# Mutating a minibinder against a DUF3368 protein

The surface to cover on this DUF3368 domain-containing protein from Pseudomonadota is a largely hydrophobic patch formed by helices and a loop, with arginines and serines around it. The binder has 69 residues and meets the patch mainly through helix 3, with help from helix 1.

Target sequence: MSKSLLVVDSGPLIALAKLGLLGLPGQLFGQVLVPEAVFNECLAQSQCEDAAAIRQAVASGVLCRIPADVPSEEVRATKLDPGETAAIASALARDAEILIDERQGRRSAQALGLQVIGVCGLLLLGKRAGHVQRLAPLMERLCAVGYYISPSLRSGMLAAAGECTD

Starting binder: QDLDYFLEKFEAAFRGELSEEELEELINKMERYEEEYEAEMSEDELEEYDEFFLVFEVVLRQLLAEKAQ

A model of the two together, with the target as the first chain:
Amino acid sequence: MSKSLLVVDSGPLIALAKLGLLGLPGQLFGQVLVPEAVFNECLAQSQCEDAAAIRQAVASGVLCRIPADVPSEEVRATKLDPGETAAIASALARDAEILIDERQGRRSAQALGLQVIGVCGLLLLGKRAGHVQRLAPLMERLCAVGYYISPSLRSGMLAAAGECTD
Amino acid sequence: QDLDYFLEKFEAAFRGELSEEELEELINKMERYEEEYEAEMSEDELEEYDEFFLVFEVVLRQLLAEKAQ
């Protein structure tokens, strides 16, 4: 079996740090790549504890920091922020999947032909693979840190995971 | 019958109960369902269900890839 490459954006990475799940992407993908611009955004935008966890994950090899790829004219035309631009450019250069949740970034990545996953998709894959025991409390924590999870998505994830009616 | 059907099938897929052919068929039905609803939904409604289908499509495609190996 071959494993896919995953390039991550800063928002989802900070969310995973807050959940204590920085190791989850590496359990599901072959290698987890953090472009330099994304890494710098994580350190600038997160609380000290989250930043320390992300630095430790890079130092231990759980996350692989990579140099910036030059975005194509098509990628630059998306007008996304630097972290999202870097993530998309790097994913395209490596034929990688991308972990990104911001709406315009997600739509732009999809329009460019990338396979997109969000934190919710990652959690569901983790549940299936046995790395996540209960989705419901993680989804509550994700909402508590500022994520919006639509009622249809919440219901669907809990139903698929067998956590309905609890 | 539409979303309830998909939720039942997603549960079965998640438990490993669908064949490669059944997973392909489910993905195709989901794509056709999305196309039909896009014609009738507001942008806000599409956004709610777009994320729903994104999450389950990526999971189903991962399951399909695992079975194809």

All structures and outcomes here are computed rather than measured, so real binding may differ. Each round mutates the working design, meaning the best so far, and is compared with it.

## Round 1: E48I/V59H

On helix 3, binder E48 hydrogen bonds to target S152, and V59 rests against target L124 and L125. With E48I/V59H, the binder is predicted to bind less strongly, so neither mutation is kept.

I48 loses the serine contact. H59 retains the leucines and reaches target R128, but the binder shifts and helix 1 loses contacts. Either the missing hydrogen bond or a polar ring among leucines could be responsible.

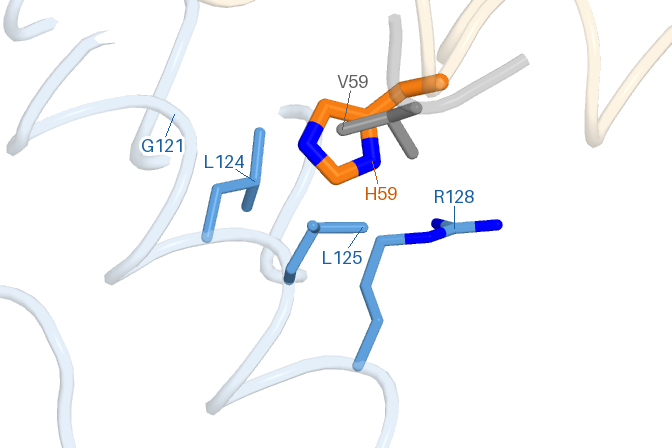
V59H beside target L124, L125 and R128, with the old side chain gray, the new one orange and target residues blue. Here and below, any dashes link polar atoms that lie close in one sampled model; the text counts only contacts that most of the models share.

## Round 2: F52V

Binder F52, on helix 3, lies against target S152. Modelled in the complex, the F52V variant appears to bind more strongly and becomes the working design.

V52 touches target L153 as well as S152, and binder E51 gains hydrogen bonds to target S150. Removing the ring probably lets this part of the helix settle better.

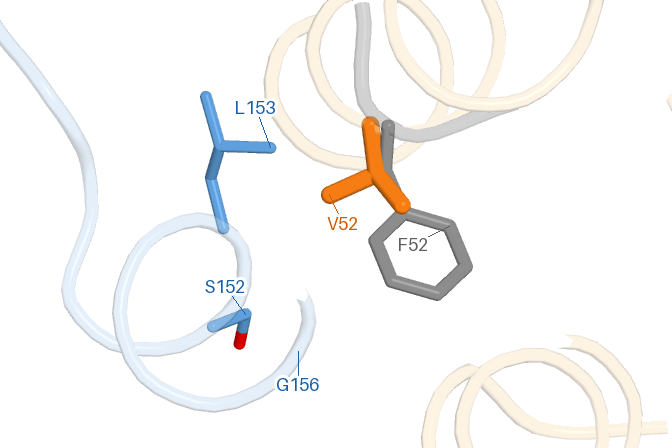
F52V near target S152, L153 and G156.

## Round 3: R15V/V52W

Binder R15, on helix 1, has no lasting target contact, while V52 meets target S152 and L153. The predicted binding outlook for R15V/V52W is strongly negative, and the pair is dropped.

W52 extends to target G156, while binder L7 loses target S152 and E51 loses its bond to the target S150 backbone. Crowding by the indole seems plausible, though R15V may contribute.

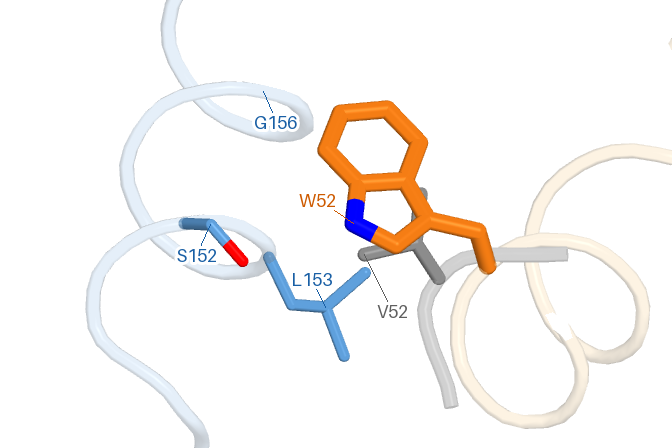
V52W near target S152, L153 and G156.

## Round 4: E34I

Binder E34, on helix 2, only grazes target R107. E34I is expected to leave the binder about as able to bind, and is not adopted. Isoleucine loses that marginal contact, which apparently contributes little.

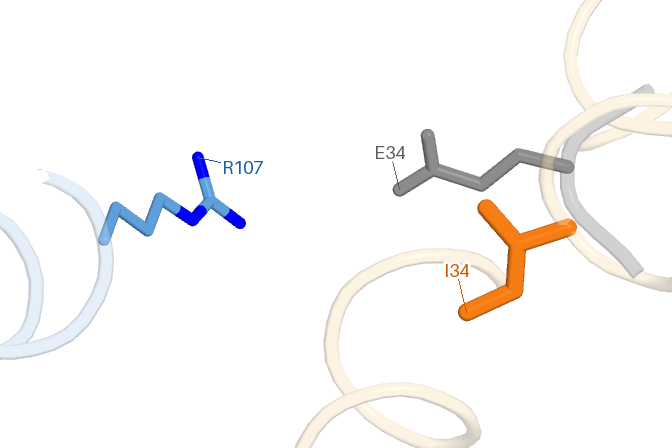
E34I with target R107.

## Round 5: F53V/V58Y

On helix 3, binder F53 makes no consistent target contact, and V58 touches target I117, G121 and L125. If given both mutations, the binder is predicted to bind less strongly, so the working design stands.

Y58 hydrogen bonds to target E97 and reaches target V116, but binder F56 loses target A160 and Q62 loses a hydrogen bond to target R128. Those losses may outweigh the gains, or removing F53 may disturb the binder's own packing. This round cannot separate the mutations.

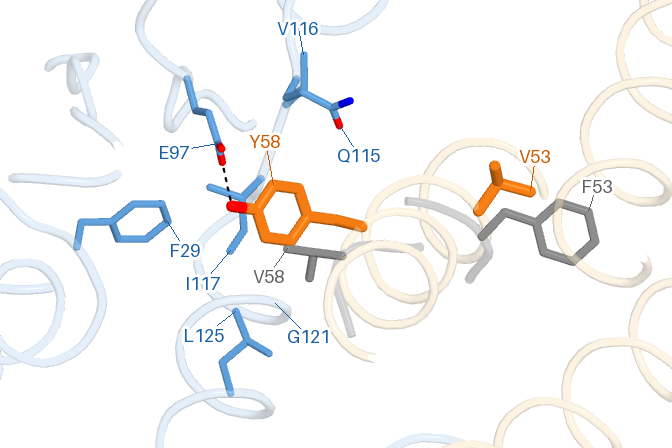
F53V/V58Y with target E97, V116, I117 and L125.

## Round 6: V59P/L63I

Binder V59 contacts target L124 and L125, and L63, a turn later, leans on target R128. The modelled V59P/L63I variant looks like a stronger binder, and both mutations carry forward.

P59 keeps target L125, I63 keeps target R128, and binder L54 gains target I117 and G118, although E51 loses its bonds to target S150. Proline usually disrupts helices, but a small bend might improve the fit here. The credit belongs to the pair.

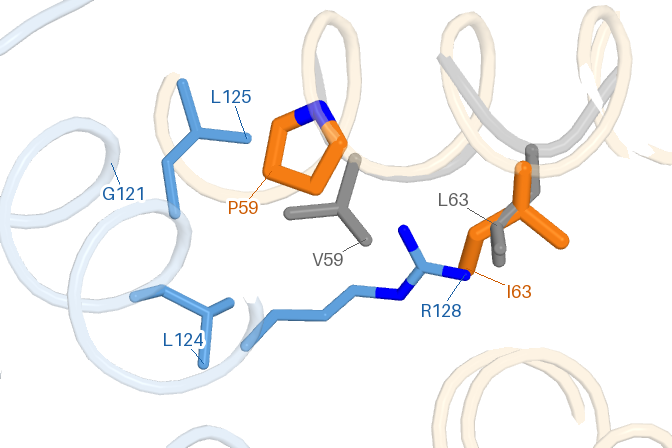
V59P/L63I beside target L124, L125 and R128.

## Round 7: R61K

Binder R61, on helix 3, brushes target Q115. The computed binding outlook for R61K is neutral, so arginine stays. Lysine hydrogen bonds to that glutamine, but such a bond may do little more than replace one with water.

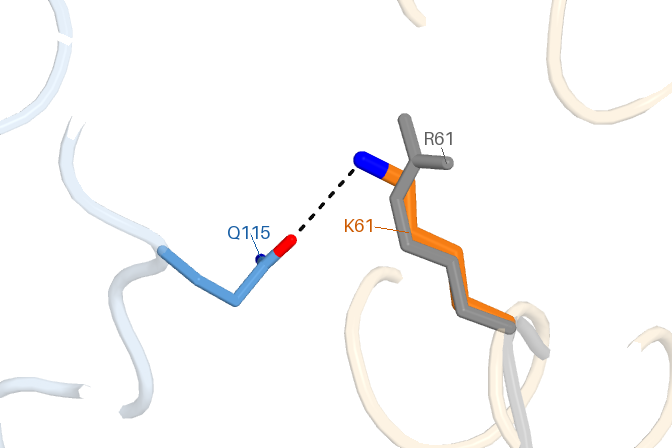
R61K beside target Q115.

## Round 8: L54S/Q69K

Binder L54, on helix 3, sits against target R106, V116, I117 and G118, and terminal Q69 skims target M1. L54S/Q69K is expected to leave binding much the same and is set aside.

S54 retains only target R106, and K69 remains marginal. Binder E51 regains its bonds to target S150, perhaps offsetting the lost hydrophobic contact.

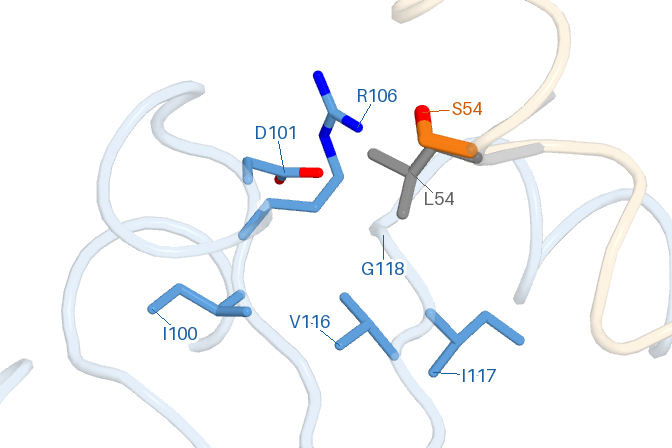
L54S with target R106, V116, I117 and G118.

## Round 9: D50Q/Q69F

Binder D50, on helix 3, forms a salt bridge with target R106, while Q69 hardly reaches target M1. With D50Q/Q69F, the binder is predicted to bind about as strongly, and neither is kept.

Q50 only grazes target R103, R106 and R107, and F69 finds no stable partner. The salt bridge seems dispensable, possibly because solvent weakens it.

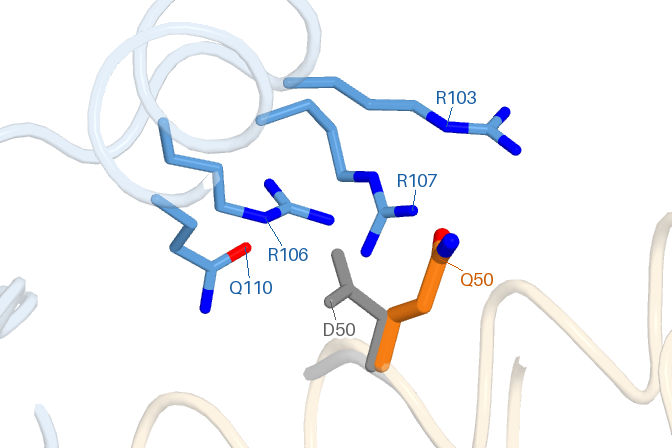
D50Q near target R103, R106 and R107.

## Round 10: V52Y

Binder V52 now rests on target L153. In the modelled complex, V52Y appears to be a weaker binder, so valine stays.

Y52 hydrogen bonds to target S152 and the L153 backbone, yet binder L7 loses target S152 and D50 loses its salt bridge. Together with the phenylalanine and tryptophan results, this suggests that an aromatic ring fits poorly here even when it adds bonds.

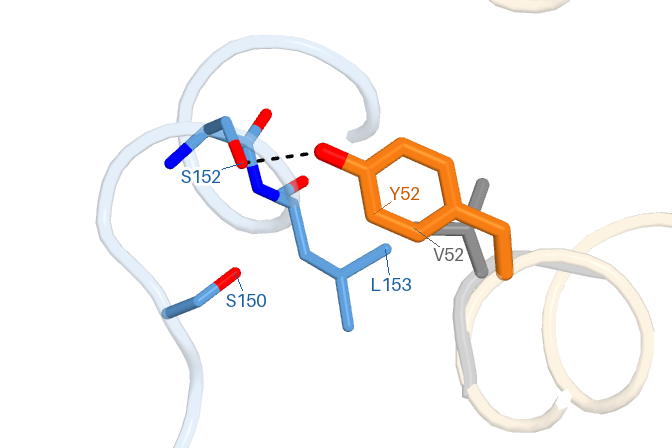
V52Y beside target S150, S152 and L153.

## Round 11: Q62M

Binder Q62, late in helix 3, touches target L125. The predicted outlook for Q62M is little change in binding, and it is not retained.

Methionine adds contact with target F29, while binder V55 loses target G121. The two changes may cancel.

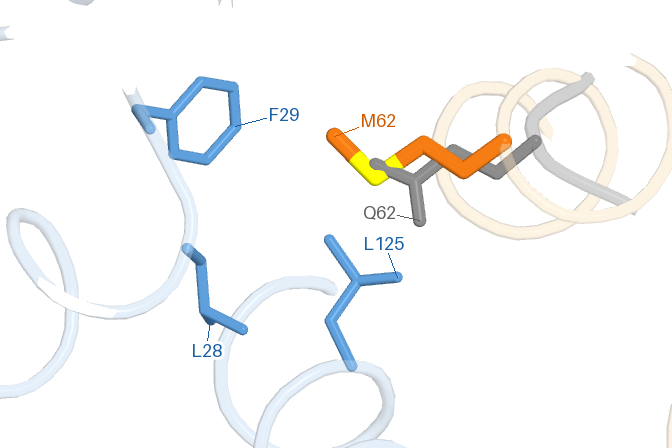
Q62M near target F29 and L125.

## Round 12: L54E/V55S

Binder L54 contacts target R106 and the V116 to G118 loop, and V55 meets target C120, G121, L153 and M157. L54E/V55S is expected to leave the binder about as capable of binding, so the working design is unchanged.

E54 makes a salt bridge with target R106, which binder D50 gives up, and a hydrogen bond to target Q110. S55 keeps only target L153. New polar bonds, including those from binder E51 to target S150, may compensate for the lost packing.

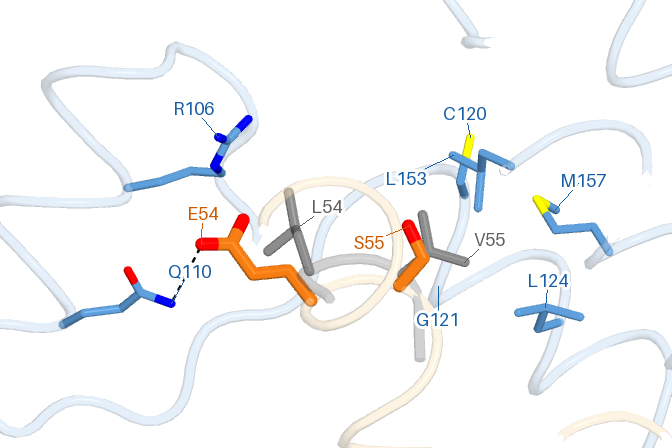
L54E/V55S with target R106, Q110, C120, L153 and M157.

## Round 13: L7I

Binder L7, on helix 1, lies against target S152. If mutated to isoleucine here, the binder is predicted to bind less strongly, so leucine stays.

I7 still touches that serine, and binder V55 loses target G121. The same loss accompanies neutral rounds, so the contacts do not explain this result.

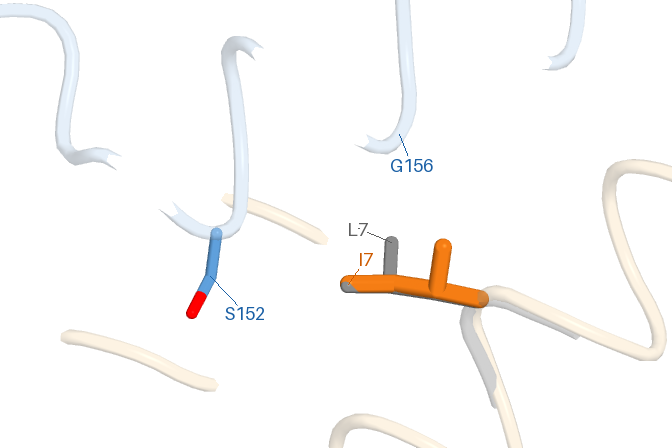
L7I near target S152 and G156.

## Round 14: E47K

Binder E47, early in helix 3, touches target R103. Modelled with the target, E47K seems no different as a binder and is not adopted.

K47 keeps the contact despite the charge reversal. Binder D50 gains a salt bridge to the same arginine, which may balance any repulsion.

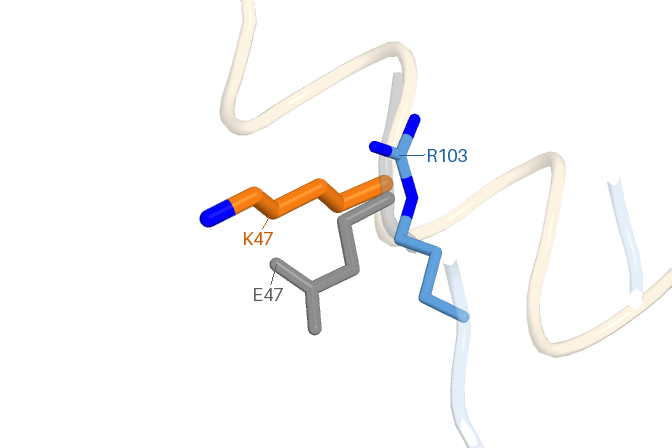
E47K beside target R103.

## Round 15: L54H/V58Y

Binder L54 lies along target R106 and V116 to G118, while V58 touches target I117. The predicted binding outlook for L54H/V58Y is positive, and both join the working design.

H54 hydrogen bonds to target D101 and the I100 backbone while staying against R106. Y58 hydrogen bonds to target E97 and spreads over target F29, Q115, V116, I117 and L125. Binder D50 also gains target R103, and E51 regains target S150.

Both rings probably suit this mixed surface by combining packing with hydrogen bonding. V58Y also appears in the lower-ranked pair of round 5, so its value may depend on the accompanying mutation or on having P59 and I63 in place.

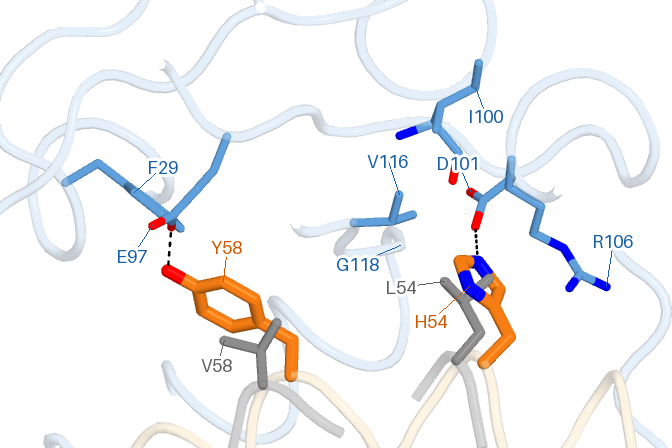
L54H/V58Y with target F29, E97, I100, D101 and R106.

## Round 16: K29R

Binder K29, on helix 2, has no persistent target contact. K29R is expected to leave binding essentially as it is, and lysine stays. Arginine also makes no lasting contact and preserves the charge, which likely explains the result.

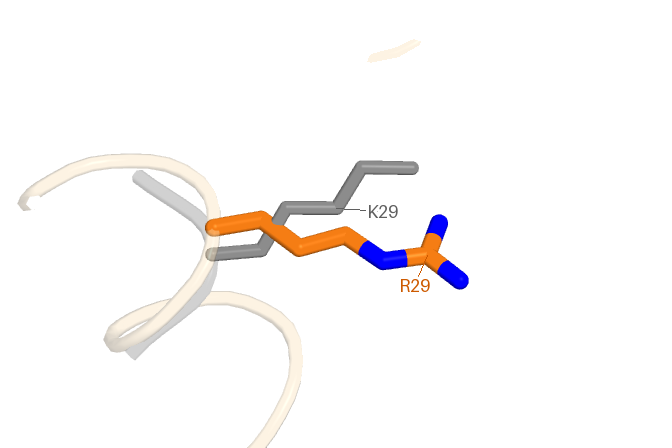
K29R, with no target residue close enough to show.

## Round 17: V52M/F53V

Binder V52 touches target L153, and F53 has no regular partner on the target. With V52M/F53V, the binder is predicted to bind about as strongly, so the pair is left out.

M52 keeps target L153, and V53 stays off the interface. Binder E48 switches from target S152 to S150 as E51 lets go. Flexible methionine may fit where rigid rings struggle, and F53 appears replaceable in this setting.

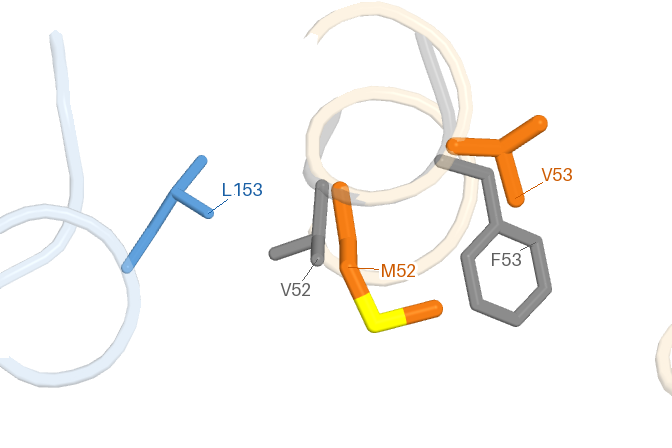
V52M/F53V with target L153.

## Round 18: D50E

Binder D50 now forms salt bridges with target R103, R106 and R107. The modelled D50E variant seems to bind similarly and is not kept.

E50 holds target R103 and R107, while binder E51 picks up target R106 and releases S150. The flexible arginines can probably accommodate either acid.

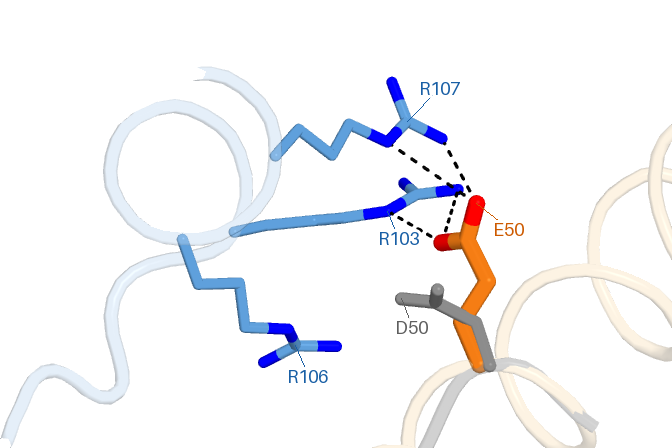
D50E among target R103, R106 and R107.

## Round 19: E20I/E47D

Binder E20, on helix 2, is off the interface, and E47 now only brushes target R103. E20I/E47D is expected to leave the binder about as able to bind, and neither carries forward.

I20 remains out of contact, and D47 forms a salt bridge with target R103. That may add little because binder D50 already engages this arginine.

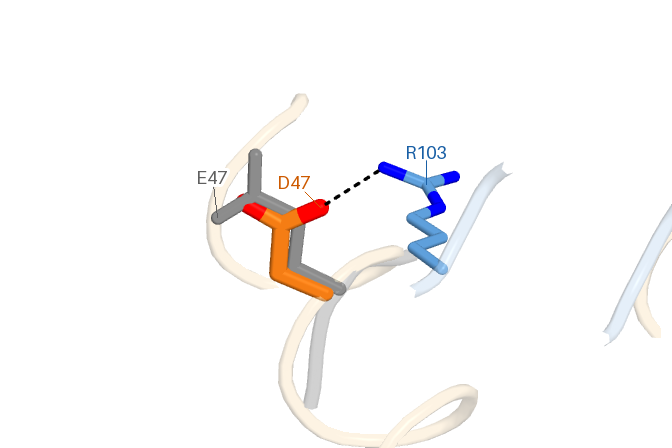
E47D beside target R103.

## The resulting design: F52V/L54H/V58Y/V59P/L63I

The best design combines rounds 2, 6 and 15. It is predicted to be a far better binder than the start, and its interface is modelled with confidence.

Final binder: QDLDYFLEKFEAAFRGELSEEELEELINKMERYEEEYEAEMSEDELEEYDEVFHVFEYPLRQILAEKAQ

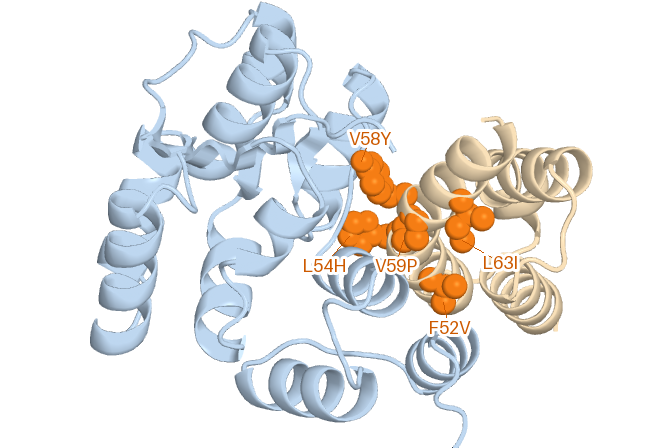
The whole final complex, with the target pale blue, the binder pale orange and the mutated side chains as orange spheres.

## What this target wants from a binder

The predictions favor a hydrophobic center with polar partners around it. Binder F14, V55 and F56 cover the target patch around L124, L153, M157 and A160, although F14 and F56 are never varied and S55 is tolerated alongside E54. Binder position 52 favors a nonaromatic hydrophobe against target L153, with valine retained and methionine tolerated alongside F53V.

Two binder pairs are favored, each supported only as a pair. H54/Y58 offers hydrogen-bonding rings to target I100, D101 and E97, and P59/I63 offers nonpolar contact to target L125 and R128. Binder acids at 48, 50, 51 and 66 meet the target's serines and arginines, though changing the charge or length at 47 or 50 makes little predicted difference.

The predictions argue against aromatic rings at binder position 52, isoleucine at 7, and the E48I/V59H and F53V/V58Y combinations as tested. They also suggest judging a new hydrogen bond by what happens to the rest of the interface, since adding one often brings no predicted gain.